The surface this binder covers is a largely hydrophobic stretch of helix, edged with charged residues, together with the strands and loops beside it. It belongs to a bacterial protein of the pyridoxamine 5'-phosphate oxidase family.

Target sequence: MDEELRKEIFNYFKQKNIIYLATSKEDKPAVRPVTLIYFEDEFFFATGGKDAKLDQIKANNNIEFCYSISHEKNSGYIRGFGIAAIIDDIATKQKIMDNIDFIKMFWTKADDPEYALLKIELKEIEYMKIGEMLAKRLEL

Starting binder, a minibinder of 88 residues: GKEEVEKEIKELESMSKKELIFALFRVAFKAAKVILKAESEDDDDFDEDGLYDFAQLNMDKIYNIFAKLSIEELKELIKALIYFLASQ

Backbone model:
Amino acid sequence: MDEELRKEIFNYFKQKNIIYLATSKEDKPAVRPVTLIYFEDEFFFATGGKDAKLDQIKANNNIEFCYSISHEKNSGYIRGFGIAAIIDDIATKQKIMDNIDFIKMFWTKADDPEYALLKIELKEIEYMKIGEMLAKRLEL
Amino acid sequence: GKEEVEKEIKELESMSKKELIFALFRVAFKAAKVILKAESEDDDDFDEDGLYDFAQLNMDKIYNIFAKLSIEELKELIKALIYFLASQ
């Protein structure tokens, strides 16, 4: 494993990121933006408790996300591949709420049924470095 | 209820500006949900996912707009939206 490549990629995750998350159910794909939470070397996102993406993930927990990156006139991307799981543990939901400020913009209590938290177990990354034409893959 | 509304309003007096901006965001989000649901022809047609997705995409921009308001303006808007929600 290329440690410098991993560090380069993971530096992108240290800031608040909008990613485009793909789910599927009954052979129908769906995609939408979510805010990726990178916290204590784990990945999460939060969403509304009645959102359709929850039913999709329950039916098929395989996910992919795409994160566009750019500098000046050049572009690249990070694609993440893995599985998502709904987190029911109130202590974990409270810990995220306490440490990730934007959660409090939406919800005030960790047991709020409208506050859903999901964990992404990221298994593989495809990285198109800005300005390059060949992507690299990293297994995690 | 009436006592819950009065409690919410009293809590504003102890909030920092950041807390008031977050509170305004939350009540505005709730109010938007109520208004958009009422405007849909069928409850099943309301796309709650879209509202959360929009809010996440724009939360920093909305925060910065709200941050231009004074503490008193923030409190007055929050109170107005709390009363609106209580009337629904």

The binder's second helix lies against target residues D101 to T108, while its third reaches across to the strands around target P33 and T35. Every structure and outcome here comes from computer prediction, with nothing measured at the bench. Each step edits the parent sequence, meaning the best design so far, and is judged against it.

## Step 1: Y52F and M59I

True or false: Y52F with M59I changes predicted binding very little. True. Without its hydroxyl, the binder's ring at 52 still rests on target F106 and W107 and also meets T47. Binder I59 trades target K16 and T35 for F106. The gains and losses may cancel, and the parent sequence stays.

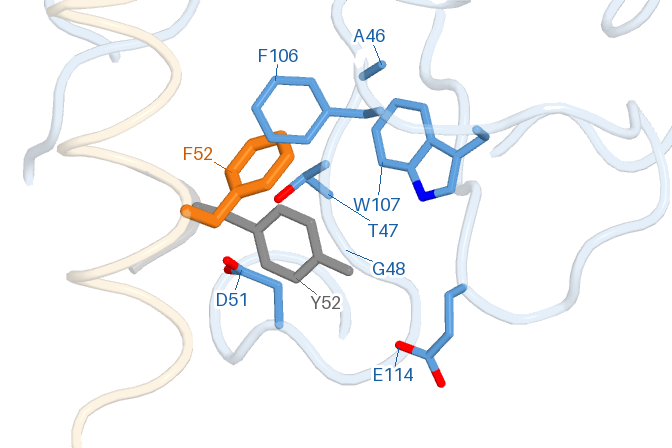
Y52F near target T47, F106 and W107, with the old side chain gray, the new one orange and target residues blue. Here and below, any dashes link polar atoms that lie close in one sampled model; the text follows the consensus of the predictions, so the two can differ.

## Step 2: Y52D and M59K

Would Y52D with M59K be a move backward? No, the prediction is a move forward. Binder K59 hydrogen-bonds to target T35 and lies against F102, M105 and F106, as suits a long carbon chain with a polar tip. Binder D52 gives up the aromatic contacts and sits near the like charge of target D51. Lysine seems the likelier source of the gain, though neither edit is tested alone. Both enter the parent sequence.

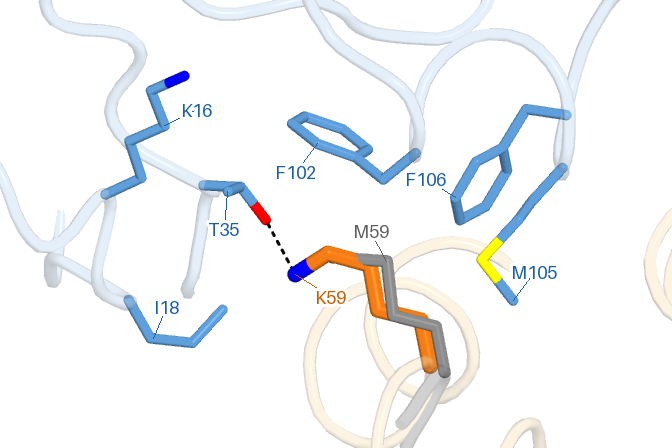
M59K beside target T35, F102, M105 and F106.

## Step 3: D49R and K59N

Any binding penalty from D49R with K59N? Yes, a penalty is predicted. Arginine might seem a natural partner for target D51, yet it finds no stable contact, and the old hydrogen bond to the backbone of target A52 disappears. The shorter N59 bonds to target K16 but leaves T35, F102 and F106. The parent sequence stands.

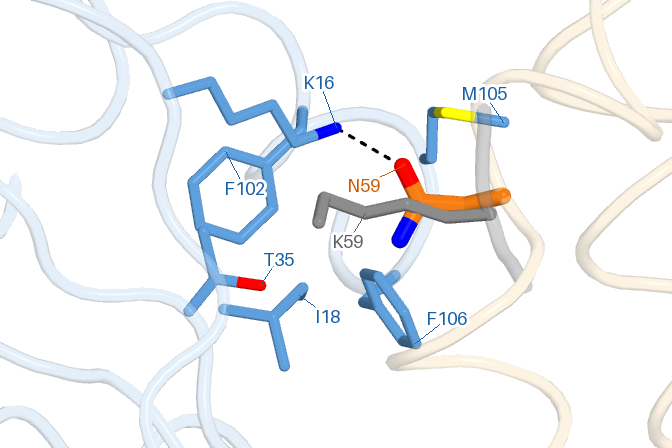
K59N among target K16, T35 and M105.

## Step 4: K18R and F22I

Might K18R with F22I bind more poorly? Yes, much poorer binding is expected, so neither is kept. Binder R18 preserves the salt bridge to target D101 but no longer nestles against it. The F22 ring spanned target D101, K104 and M105, whereas isoleucine reaches only M105. Keeping the charge and the hydrophobicity apparently does not preserve the fit.

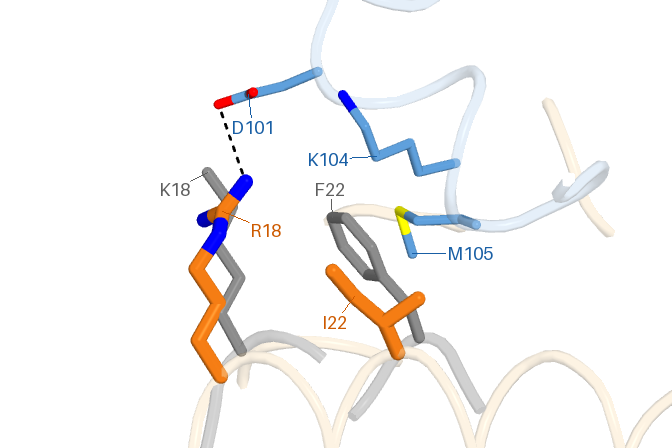
F22I and K18R facing target D101, K104 and M105.

## Step 5: F25W and K59R

How do F25W and K59R alter recognition of the target? Predicted recognition worsens sharply, and both are dropped. Binder W25 holds on to target M105 and F106 and even bonds to the M105 backbone. R59 retains the hydrogen bond to target T35 but loses F106, and binder Q56 lets go of target A46 and F106. The bulkier pair may crowd this patch.

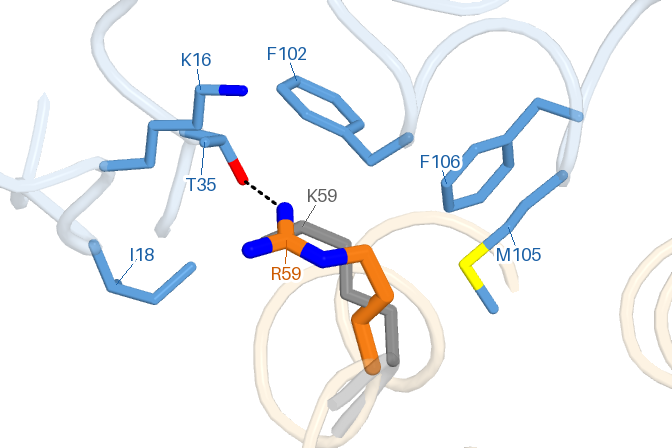
K59R next to target T35, F102, M105 and F106.

## Step 6: Q56M and I62V

True or false: Q56M with I62V leaves predicted binding about where it was. True. Binder 56 exchanges hydrogen bonds to target T35 and the A46 backbone for nonpolar contact with V34 and F102, keeping F106. That looks like an even trade, since binder 62 has no lasting contact before or after. The parent sequence is unchanged.

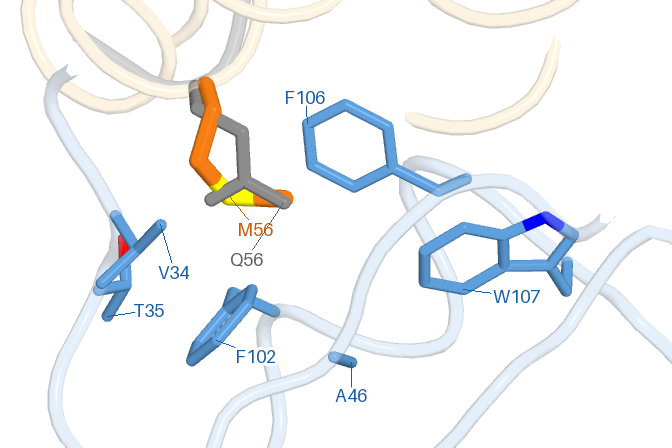
Q56M amid target V34, T35, A46, F102 and F106.

## Step 7: K18D and L57Y

Would K18D with L57Y set the binder back? Yes, predicted binding worsens, and the pair is discarded. Aspartate at binder 18 cannot pair with the equally negative target D101, and the contact vanishes. Binder Y57 touches target I18 and P33 just as leucine did, so the lost salt bridge is the more apparent cause.

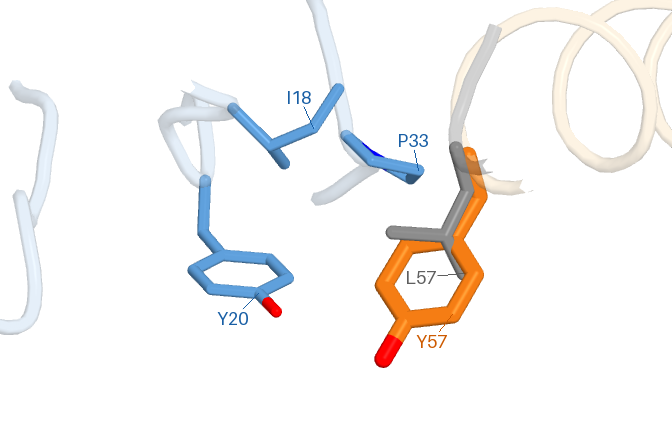
L57Y against target I18, Y20 and P33.

## Step 8: F25A and K59E

Is there a cost to F25A with K59E? Yes, a large predicted cost, so neither carries forward. Binder A25 is too short to reach target F106. E59 forms a salt bridge with target K16 but abandons T35 and F106. Binder F29 now meets F106, though evidently the new contacts do not make up for the old.

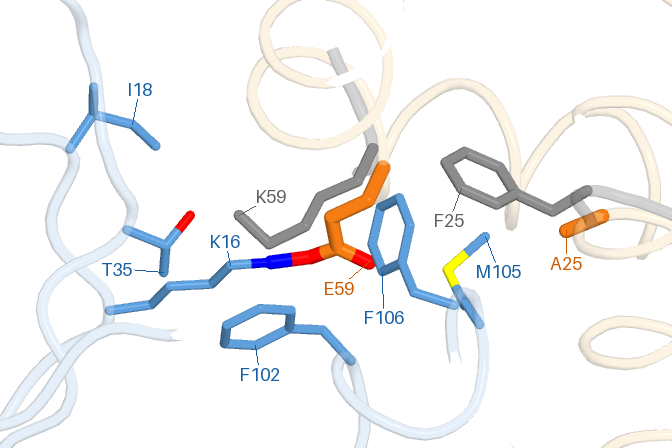
K59E and F25A near target K16, T35, M105 and F106.

## Step 9: F22L and L57F

Should we expect weaker binding from F22L with L57F? Yes, the model makes it far weaker. Binder F57 adds target Y20 to its contacts with I18 and P33, but L22, like isoleucine earlier, touches only target M105. This suggests that binder 22 needs the breadth of a ring. Both edits are set aside.

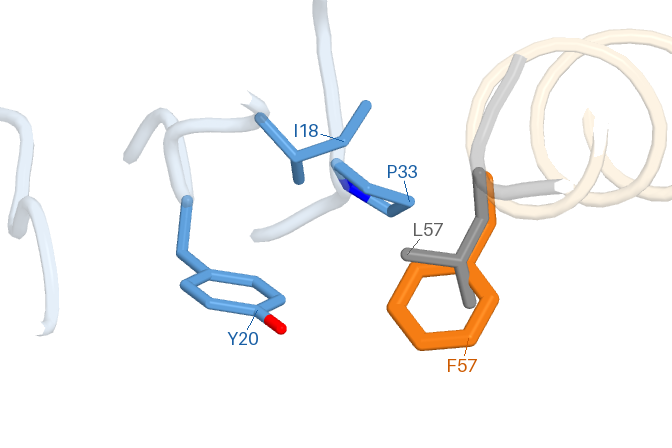
L57F beside target I18, Y20 and P33.

## Step 10: D53S and Q56T

What do D53S and Q56T do to recognition? It is predicted to worsen, and the parent sequence holds. Serine at binder 53 removes a like charge near target D51 but loses R32. Binder T56 settles on target P33 and V34, without glutamine's hydrogen bonds or its contact with F106. Both replacements are probably too short.

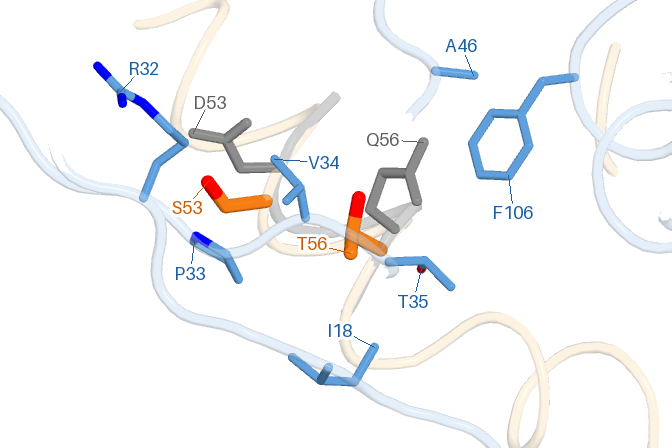
Q56T and D53S near target R32, P33, V34 and F106.

## Step 11: K18R and Q56E

True or false: K18R with Q56E makes little difference. False; predicted binding deteriorates greatly, and neither is retained. Binder R18 again keeps only its salt bridge to target D101. E56 bonds to target T35 but loses A46 and F106. Placing a negative charge beside hydrophobic residues may be costly, though the arginine could share the blame.

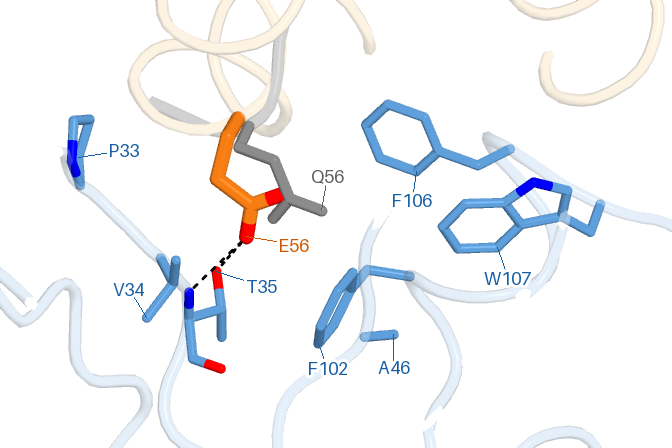
Q56E beside target V34, T35, A46 and F106.

## Step 12: K18N and A55V

Would K18N with A55V lose ground? Yes, a great deal in the prediction, so both are dropped. Neutral N18 no longer engages target D101. Binder V55 touches target F106 as alanine did, while binder K59 slips off that ring. A missing salt bridge and extra bulk could both contribute.

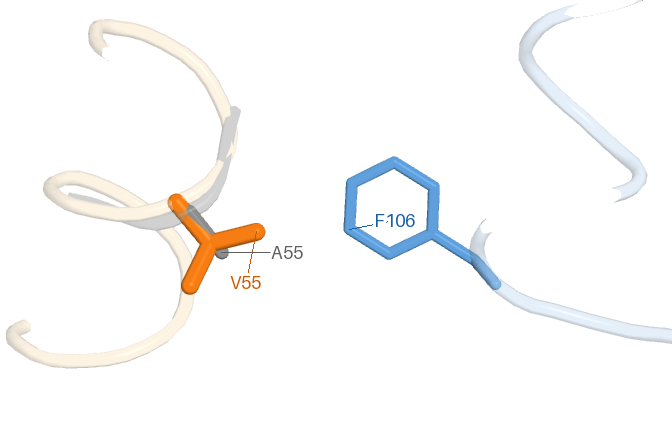
A55V against target F106.

## Step 13: F22L and F25N

Any penalty for F22L with F25N? Yes, a heavy computed penalty, and the pair goes no further. Binder L22 reaches target K104 and M105 but not D101. N25 bonds to the target's M105 backbone, yet it loses F106, as do binder Q56 and K59. A hydrogen bond seems poor compensation for the two rings.

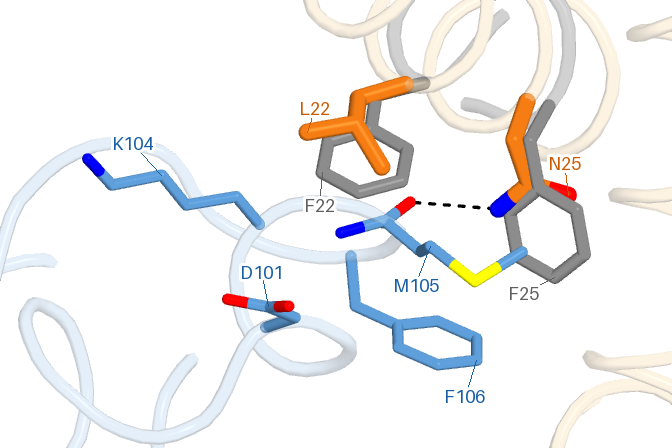
F22L and F25N along target D101, K104, M105 and F106.

## Step 14: R26M and A55F

Might R26M with A55F weaken binding? Yes, much weaker binding is expected, and the parent sequence remains. Binder M26 lies along target M105 through T108, but it cannot make arginine's hydrogen bond to the K104 backbone. Binder F55 gains no partner beyond target F106 and may displace binder K59 from it.

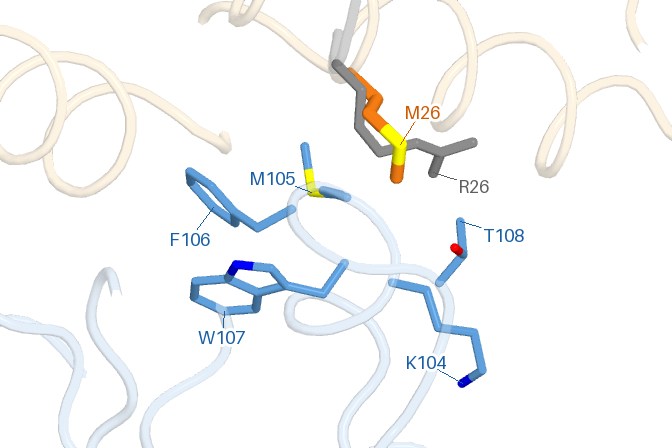
R26M alongside target K104, M105, F106, W107 and T108.

## Step 15: D49L and L57P

How does recognition respond to D49L with L57P? It falls steeply in the model, and both are rejected. Binder L49 loses target D51 and A52. P57 still meets target I18 and P33, but the binder shifts its position on the target. Proline lacks the backbone NH that a helix relies on, so it may distort the third helix.

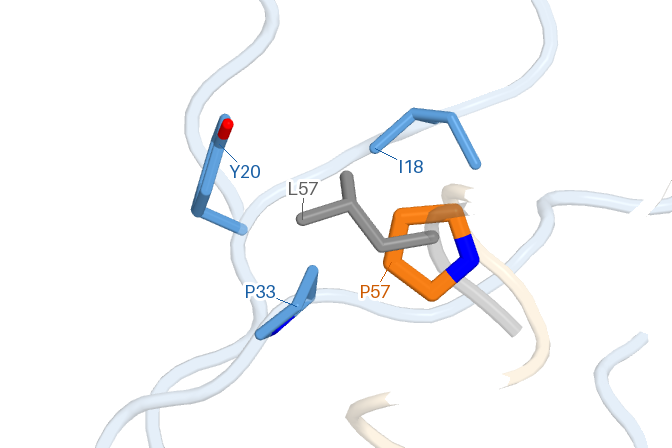
L57P near target I18, Y20 and P33.

## Step 16: F25L and A55V

True or false: F25L with A55V has little effect. False; predicted binding drops far, and neither is adopted. Binder L25 keeps target M105 but loses F106. V55 stays on that ring, and binder K59 again leaves it. Even these conservative edits appear to upset the fit around F106.

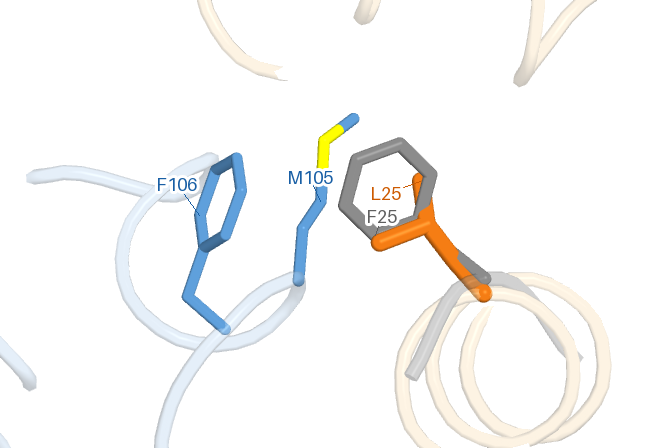
F25L facing target M105 and F106.

## Step 17: D52F and Q56M

Would D52F with Q56M be a setback? No, predicted binding improves, and both are kept. Binder F52 replaces a like charge near target D51 with a ring against T47, F106 and W107. M56 gives up its hydrogen bonds and lies on target F102 and F106. Since Q56M made little difference alongside I62V, the ring plausibly supplies the gain, though the two edits may cooperate.

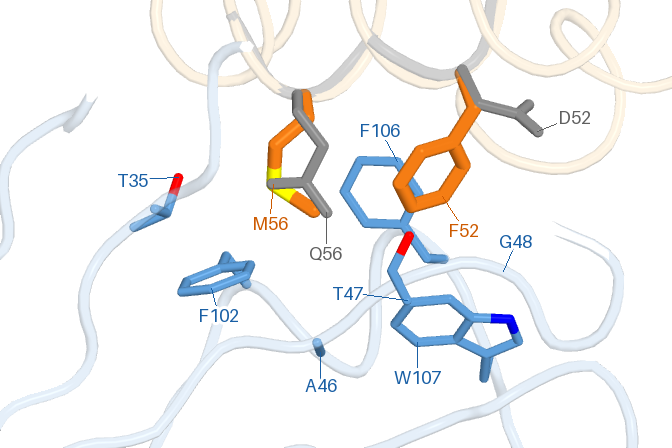
Q56M and D52F among target T47, F102, F106 and W107.

## What this target asks of a binder

The design from step 17 is the best overall. It differs from the start by Y52F, Q56M and M59K, and it is predicted to bind far better, with a confidently modelled interface.

Final binder: GKEEVEKEIKELESMSKKELIFALFRVAFKAAKVILKAESEDDDDFDEDGLFDFAMLNKDKIYNIFAKLSIEELKELIKALIYFLASQ

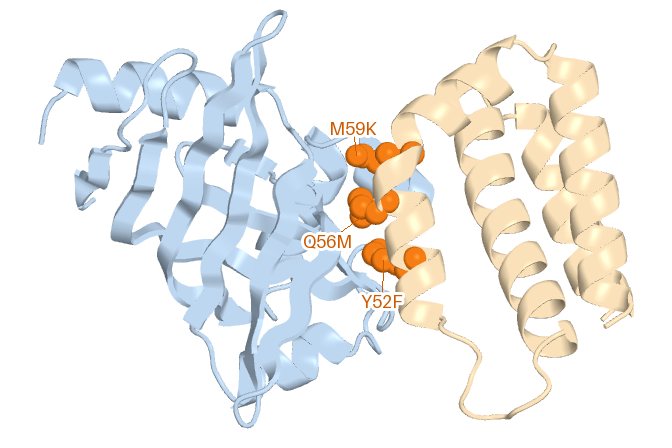
The final complex, target pale blue and binder pale orange, with side chains that differ from the start as orange spheres.

Because the edits came in pairs, lessons about single positions are inferences. The predictions favor a close hydrophobic fit around target M105 and F106: phenylalanines at binder 22, 25 and 52, a small alanine at 55, and a long, uncharged side chain at 56, methionine in the best design. Leucine at binder 57 covers target I18 and P33.

Around this core, they favor lysine at binder 18 to pair with target D101, arginine at 26 to bond to the target's K104 backbone, and lysine at 59 to bond to target T35 while lying across F102 and M105. The aspartates at binder 49 and 53 are worth keeping despite nearby target D51, since designs that replace either fare worse.

The predictions discourage shrinking the ring at binder 22, resizing the one at 25, adding bulk at 55, putting acids at 18, 56 or 59, and placing proline in the third helix. Arginine in place of either interface lysine also appears only in poorer designs. An added hydrogen bond or salt bridge is no assurance of better predicted binding, especially when the fit around target M105 and F106 suffers.